The target is a lysozyme inhibitor from Flavobacteriaceae, with this sequence: MKNLLKRTLLVCLVLTLFTCTSDLSGNDISADLTPSQLNDPCVDQDPITRVINNGTVTIDFKVVDSDGVVLVDIPNIPANTTTSWASFEEGDVLFSIDSNQTSVSDEKVQLTMGSCMAYEIEIDSNNEIVSYTPIIL

Our starting design is an 80-residue minibinder: DDDIEEKTFRFYFTKDGKEYEGSVKLPVNLKEKEQTFNFSYINEEDGFIVNTELRLLIYEIDGEKRIIEIFKQNFEDLKQ

Structure prediction before any mutation:
């Protein structure tokens, strides 16, 4: 336990030194677009996802792995809003859309996401998911 | 039918801050690209029903079948 704690502290110190130089505040939107659209072929990149909420209600979005670990958590997505792309670890995952309203069904999509895959979840004006197929980048 | 294969599907939902998991066996037609099943999960102890519509999209890539599972779920309280 003592040695594990000391190694954790050393890793954190090294990471903070390097992360200070990698501040990307000026490139947040452009850097999160699909890399393959920027002329480079996608190689060994974690899968990405985003939500297009064309519905009428605010939704909560999660990506959960097969062990129940929340990989992506984007709460309070307003109607007529498109989120930024988020990356997550590959594997069998559940994409969960919850509205917390009894008049609107909860919707979930389960599929296997591998490297260089993108899933853009579009929710239509009836608050239903209408896109189910991921894209290979 | 020769193309029918019974498959087990796990499903998940959250009710009142608690997470639940269940499973169902369904007769899947492997030649149908899209299929829809309706089933209910009844929890008498906690007093609710979850009605699930499961839509399957079945694809083949490189000789491997892949299944996309689309769940649409509605809750009902057993307390009237």
């Amino acid at each position: 336990m003592k040695n594990l704690l000391k190694r954790t502290l050393l890793v954190c110190l090294v990471l903070t030194l390097f992360t200070c130089t990698s501040d990307l505040s000026g490139n947040d939107i452009s850097a999160d677009l699909t890399p393959s659209q920027l002329n480079d072929p996608c190689v060994d990149q974690d899968p990405i996802t985003r939500v297009i909420n064309n519905g009428t209600v605010t939704i909560d979005f999660k990506v959960v792995d097969s062990d129940g670990v929340v990989l992506v958590d984007i709460p309070n997505i307003p109607a007529n809003t498109t989120t930024s792309w988020a990356s997550f670890e590959e594997g069998d995952v559940l994409f969960s859309i919850d509205s917390n309203q009894t008049s609107v069904s909860d919707e979930k999509v389960q599929l296997t996401m591998g490297s260089c895959m993108a899933y853009e979840i579009e929710i239509d004006s009836n608050n239903e998911i209408v896109s189910y197929t991921p894209i290979i980048l | 039918d020769d193309d029918i294969e019974e498959k087990t599907f796990r499903f998940y939902f959250t009710k009142d801050g608690k997470e639940y998991e269940g499973s169902v066996k369904l007769p899947v037609n492997l030649k149908e690209k899209e299929q829809t099943f309706n089933f209910s999960y009844i929890n008498e102890e906690d007093g609710f029903i979850v009605n699930t519509e499961l839509r399957l999209l079945i694809y083949e890539i490189d000789g491997e079948k892949r299944i996309i599972e689309i769940f649409k779920q509605n809750f009902e309280d057993l307390k009237q």

All the structures here, and the binding outcomes drawn from them, are computed rather than measured.

We begin with two binder changes, glutamine in place of Arg66 and proline in place of Glu69. With both installed, the candidate is predicted to be a superior binder. Arg66 only grazes the target's Thr112, and glutamine finds no steady partner. Proline keeps the backbone hydrogen bond and packing with the target's Gln110. The contacts don't explain the gain, and we carry both changes forward.

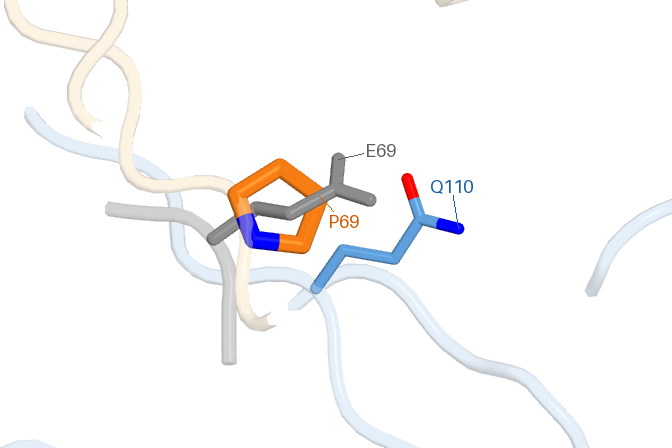
Proline in place of Glu69 beside target Gln110, with the old side chain gray, the new one orange and the target's residues blue. Dashes in these pictures mark polar contacts in a single prediction; the discussion ignores those that don't recur across predictions.

Next come phenylalanine in place of Thr14, valine in place of Leu57 and phenylalanine in place of Gln73. Predicted affinity turns out far lower. Leu57 normally rests against the target's Tyr132, while Gln73 hydrogen-bonds to its Lys108 and the backbone of its Asp106. The candidate can't be placed reliably, so we have no new contacts to read.

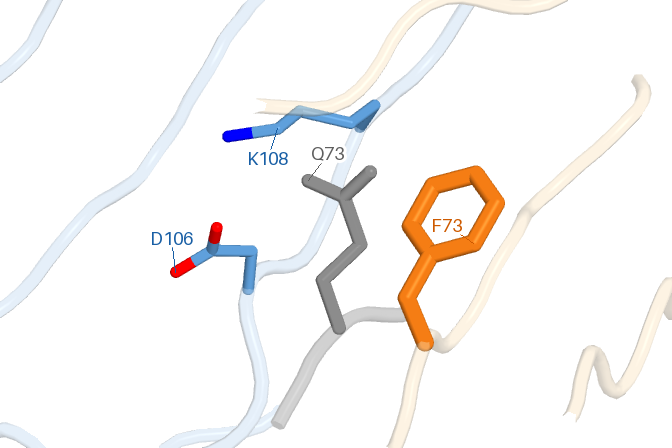
Phenylalanine in place of Gln73, with target Asp106 and Lys108.

Now take phenylalanine in place of Thr14 alone. Its modelled affinity, set against the best design so far, comes out far ahead. Threonine, on the binder's first strand, just brushes the target's Asp98, whereas the ring lies against target Lys62, Val64 and Val70, probably burying a hydrophobic patch. The binder's Arg10 and Tyr12 also gain contacts, though its Arg55 loses a hydrogen bond. We keep Phe14, and suspicion for the previous loss shifts to positions 57 and 73.

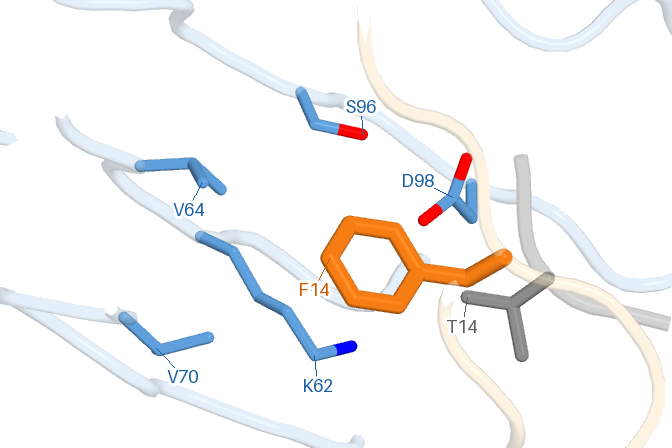
Phenylalanine in place of Thr14, with target Lys62, Val64, Val70, Ser96 and Asp98.

With aspartate in place of Phe13 and leucine in place of Phe71, we get a binder predicted to be far inferior. Phe13 hardly meets the target, but Phe71, on the fifth strand, covers target Leu94, Lys108 and Gln110. No trustworthy complex emerges. Losing that ring may be costly, or the new charge may disturb the binder's fold.

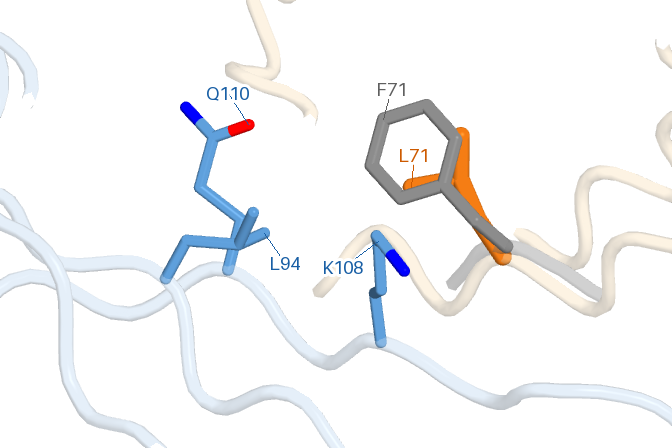
Leucine in place of Phe71, with target Leu94, Lys108 and Gln110.

Following aspartate in place of Phe71 and tyrosine in place of Gln73, computed affinity turns out far lower. The binder sits differently, and both positions lose their backbone pairing with the target's strand at Lys108 and Asp106. The aspartate has no lasting contact, and the tyrosine lands against target Ser66.

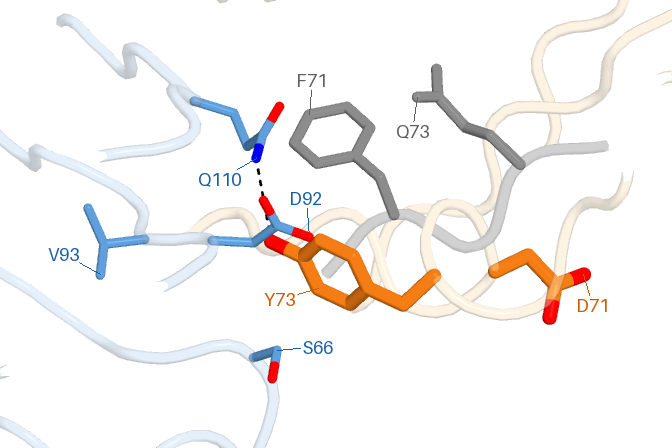
Tyrosine in place of Gln73 and aspartate in place of Phe71, with the old binder overlaid on the new pose beside target Ser66, Asp92, Val93 and Gln110.

What about alanine in place of Pro69? Its predicted affinity comes out behind that of the best design so far. The backbone bond to target Gln110 survives, but the packing there goes, the binder shifts, and its Phe14 leaves target Val70. In this setting, proline's ring may help seat the strand.

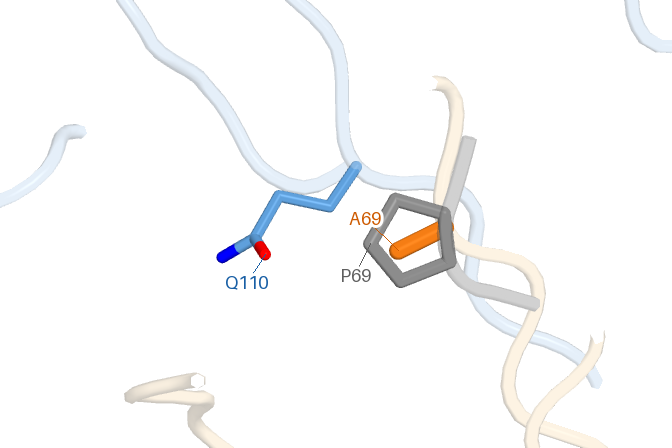
Alanine in place of Pro69, with target Gln110.

Install serine in place of Gln73 and threonine in place of Phe75, and we expect a much inferior binder. Phe75 only skims target Asp106, while Gln73 reaches target Lys108 with a hydrogen bond that serine may be too short to make. That remains a guess, since the candidate's placement is uncertain.

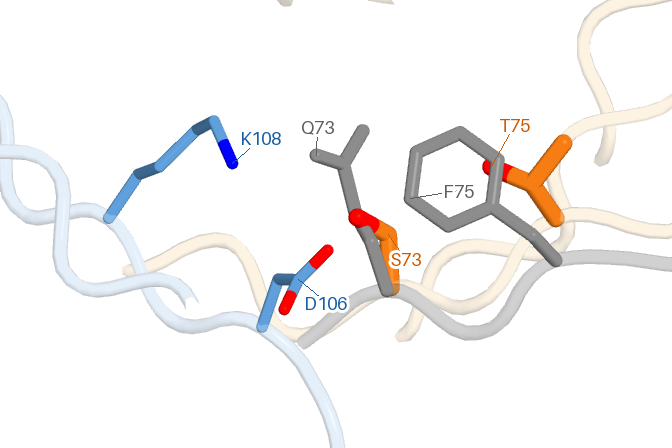
Serine in place of Gln73 and threonine in place of Phe75, with target Asp106 and Lys108.

After threonine in place of Lys72, predicted affinity turns out far lower. Lysine lies along target Ser105 and forms salt bridges with the target's Glu107 and Glu128. Threonine yields no dependable complex. This is a lone change, so we can reasonably infer that this acidic spot favors a long, positive side chain.

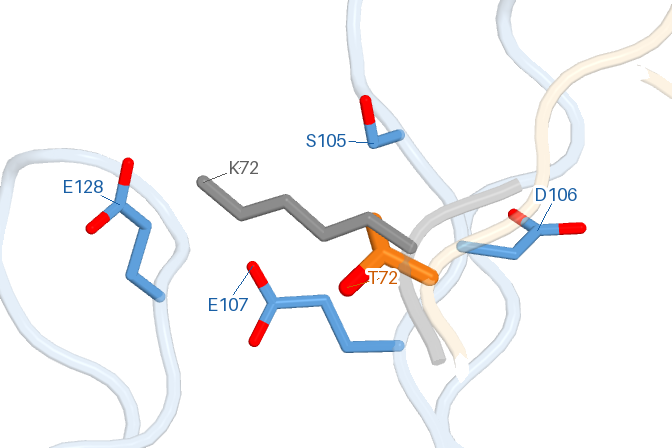
Threonine in place of Lys72, overlaid on the earlier design's pose, with target Ser105, Asp106, Glu107 and Glu128.

The next candidate has isoleucine in place of Glu19 and phenylalanine in place of Gln73. Its computed affinity comes out far behind. Glu19 had rested on target Gly68, and where the new side chains go is unclear. Phenylalanine can't supply glutamine's side-chain hydrogen bonding, but either change could be responsible.

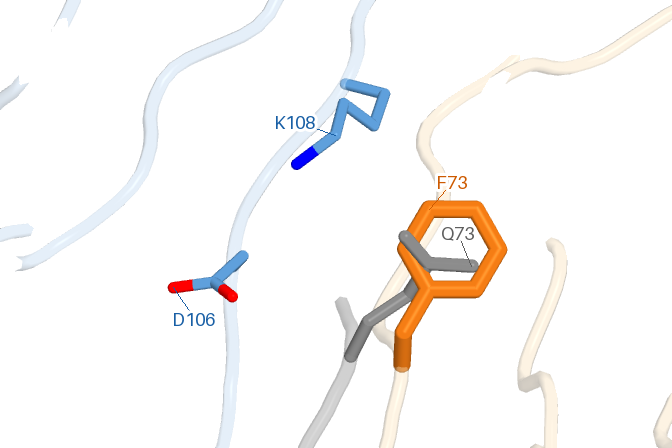
Phenylalanine in place of Gln73, shown with target Asp106 and Lys108.

With glutamine in place of Glu19, alanine in place of Pro69 and valine in place of Ile70, the binder is predicted to be about equivalent. Glutamine hydrogen-bonds to the backbone of target Gly68, alanine gives up packing against target Gln110, and the shorter valine keeps target Tyr132 but loses Val109. Gains and losses may cancel, and we adopt none of these changes.

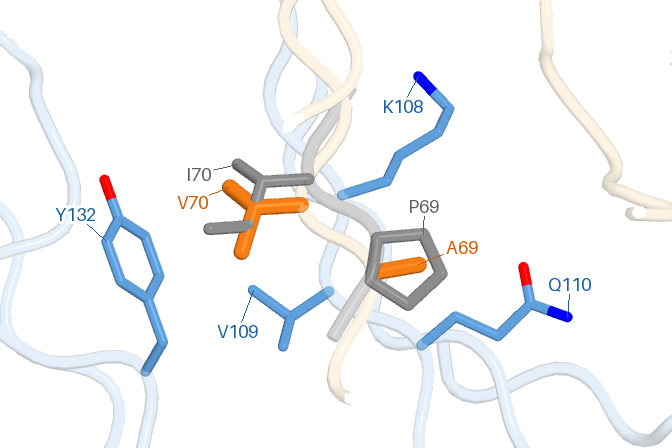
Alanine in place of Pro69 and valine in place of Ile70, with target Lys108, Val109, Gln110 and Tyr132.

Now consider tyrosine in place of Phe11, lysine in place of Tyr59 and alanine in place of Pro69. Modelled affinity turns out higher. Position 11 still only grazes target Gln110, and alanine retains the backbone bond to it. Where Tyr59 had no steady partner, lysine hydrogen-bonds to target Thr133. The binder's Ile61, Asp62 and Gln66 now engage target Pro134, Ile136 and Thr112 respectively, though some packing against target Leu111 and Val109 is lost. The wider reach may explain the gain, but we can't credit any one change. All three go forward.

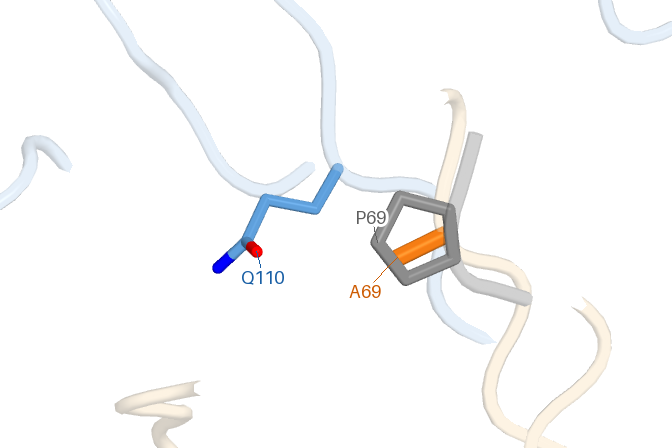
Alanine in place of Pro69, shown with target Gln110.

Put lysine in place of Arg10, and predicted affinity comes out roughly even with this new best design so far. Both residues hydrogen-bond to the backbone of target Ser66 and use their own backbone to reach target Gln110. Either long, positive side chain seems to serve, and Arg10 stays.

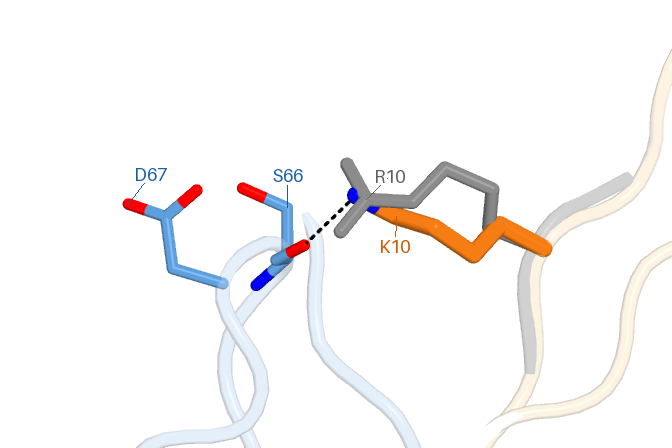
Lysine in place of Arg10, with target Ser66 and Asp67.

With threonine in place of Phe14, methionine in place of Lys59 and glycine in place of Lys72, the prediction is a far inferior binder. Each change gives up something on the target: threonine the patch around Val64, methionine the hydrogen bond to Thr133, and glycine the salt bridge to Glu128. Contacts gained elsewhere apparently can't compensate.

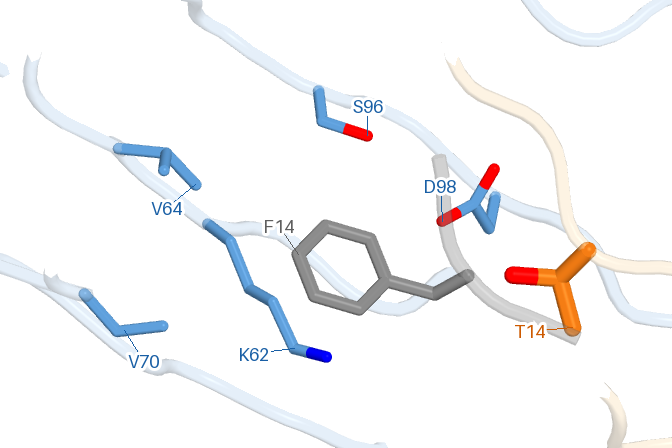
Threonine in place of Phe14, with target Lys62, Val64, Val70, Ser96 and Asp98.

Following tyrosine in place of Leu57, valine in place of Ile70 and arginine in place of Gln73, expected affinity turns out much lower. The first two still meet target Tyr132, and arginine keeps the backbone bond to target Asp106. But it puts a positive charge beside target Lys108, where glutamine offered a hydrogen bond, so repulsion plausibly contributes.

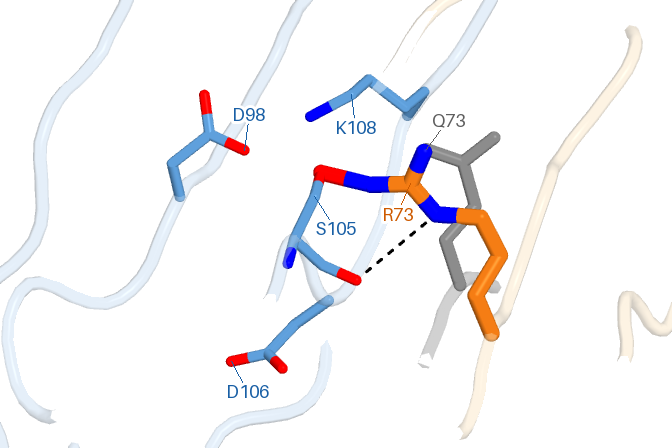
Arginine in place of Gln73, with target Asp98, Ser105, Asp106 and Lys108.

For isoleucine in place of Leu57 and tyrosine in place of Gln73, computed affinity comes out far behind the best design so far. Isoleucine scarcely reaches target Tyr132. The new tyrosine keeps the backbone pairing and lies against target Lys108, but the hydrogen bond to that lysine is gone. Either loss could matter.

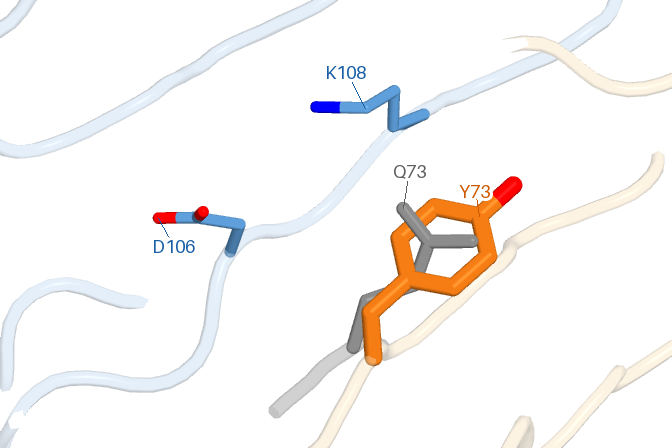
Tyrosine in place of Gln73, with target Asp106 and Lys108.

With serine in place of both Glu19 and Ala69, and histidine in place of Lys72, the binder is modelled as far inferior. Position 19 lets go of target Gly68, while position 69 holds its backbone bond. Histidine hydrogen-bonds to target Glu107, but it is shorter than lysine and mostly neutral, and the missing salt bridge to target Glu128 is a likely cost.

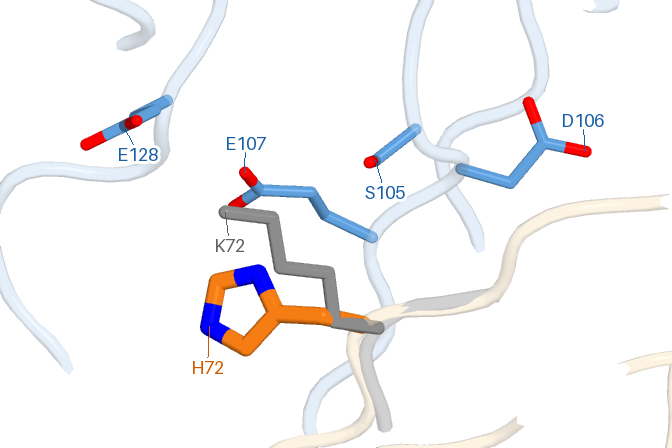
Histidine in place of Lys72, with target Ser105, Asp106, Glu107 and Glu128.

Next we have serine in place of both Tyr12 and Phe14. Predicted affinity turns out lower. Tyr12 spreads over target Val64 and the loop from Ser66 to Gly68, hydrogen-bonding to that loop's backbone, and Phe14 covers the patch next door. The serines make almost no contact, presumably because they are too small to span this surface.

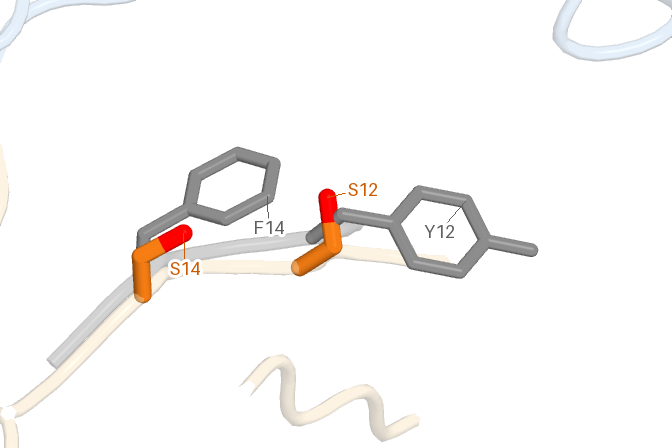
Serine in place of Tyr12 and Phe14, with the old binder overlaid on the new pose and no target residue near enough to draw.

Take serine in place of Gln66 and tyrosine in place of Lys72. This candidate's modelled affinity comes out far behind. Serine loses glutamine's hold on target Thr112. Tyrosine reaches target Glu107 and Tyr132 but can't replace the salt bridge, and the binder shifts. Again, a neutral contact seems a poor trade for that charge pair.

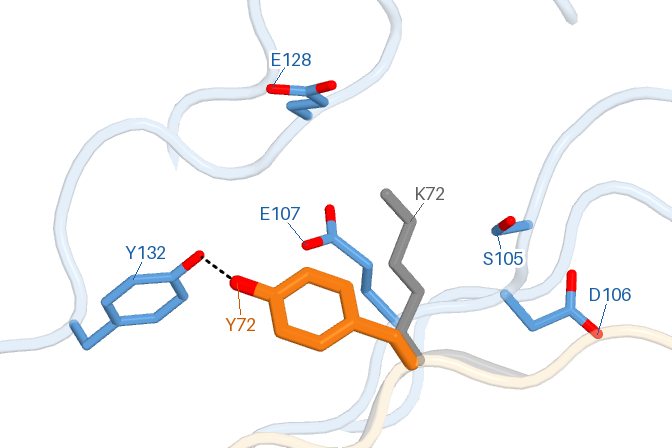
Tyrosine in place of Lys72, with target Ser105, Asp106, Glu107, Glu128 and Tyr132.

With arginine in place of Phe75, we get a binder predicted to be inferior. A glancing contact with target Asp106 becomes a salt bridge, yet the binder's Tyr12 loses packing against target Ser66 and Asp67, and its Leu57 leaves target Tyr132. The new charge pair appears to cost more elsewhere than it earns.

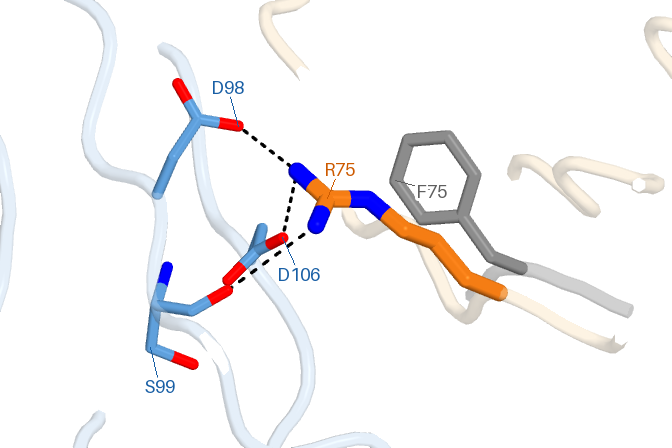
Arginine in place of Phe75, with target Asp98, Ser99 and Asp106.

So the best design overall differs from the start by Tyr11, Phe14, Lys59, Gln66 and Ala69. Its interface is confidently modelled, and its predicted binding is far better than the starting design's. Here is its sequence: DDDIEEKTFRYYFFKDGKEYEGSVKLPVNLKEKEQTFNFSYINEEDGFIVNTELRLLIKEIDGEKQIIAIFKQNFEDLKQ

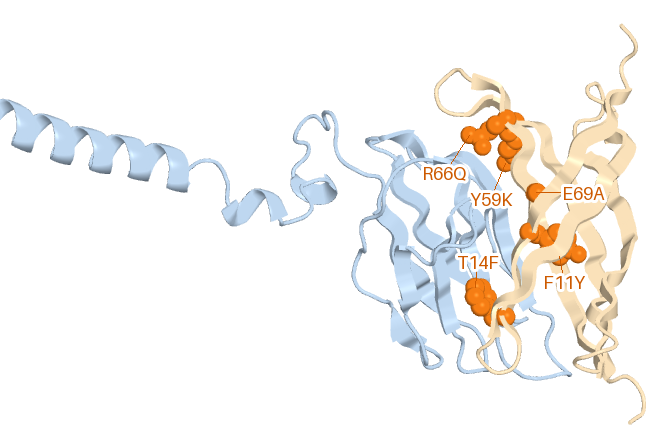
The whole final complex, with the target pale blue, the binder pale orange and side chains that differ from the start as orange spheres.

What does this target want, then? The predictions favor a binder strand whose backbone, at positions 69, 71 and 73, pairs with target Gln110, Lys108 and Asp106. Along it they favor lysine at 72, facing target Glu128, and probably phenylalanine at 71 and glutamine at 73, although those two change only alongside other positions. Position 69 takes proline or alanine, depending on the accompanying changes.

On the binder's first strand, they favor aromatic rings: most clearly Phe14, on the target's patch around Val64, and probably Tyr12, on the adjoining loop. Elsewhere the binder's hydrophobic Leu57, Ile68 and Ile70 gather around target Tyr132, and its Lys59 offers a hydrogen bond to target Thr133.

They argue against shrinking those rings, removing the charge at 72, or putting an aromatic, positive or very short side chain at 73. And they discourage arginine at 75, whose new salt bridge comes with a loss of existing packing.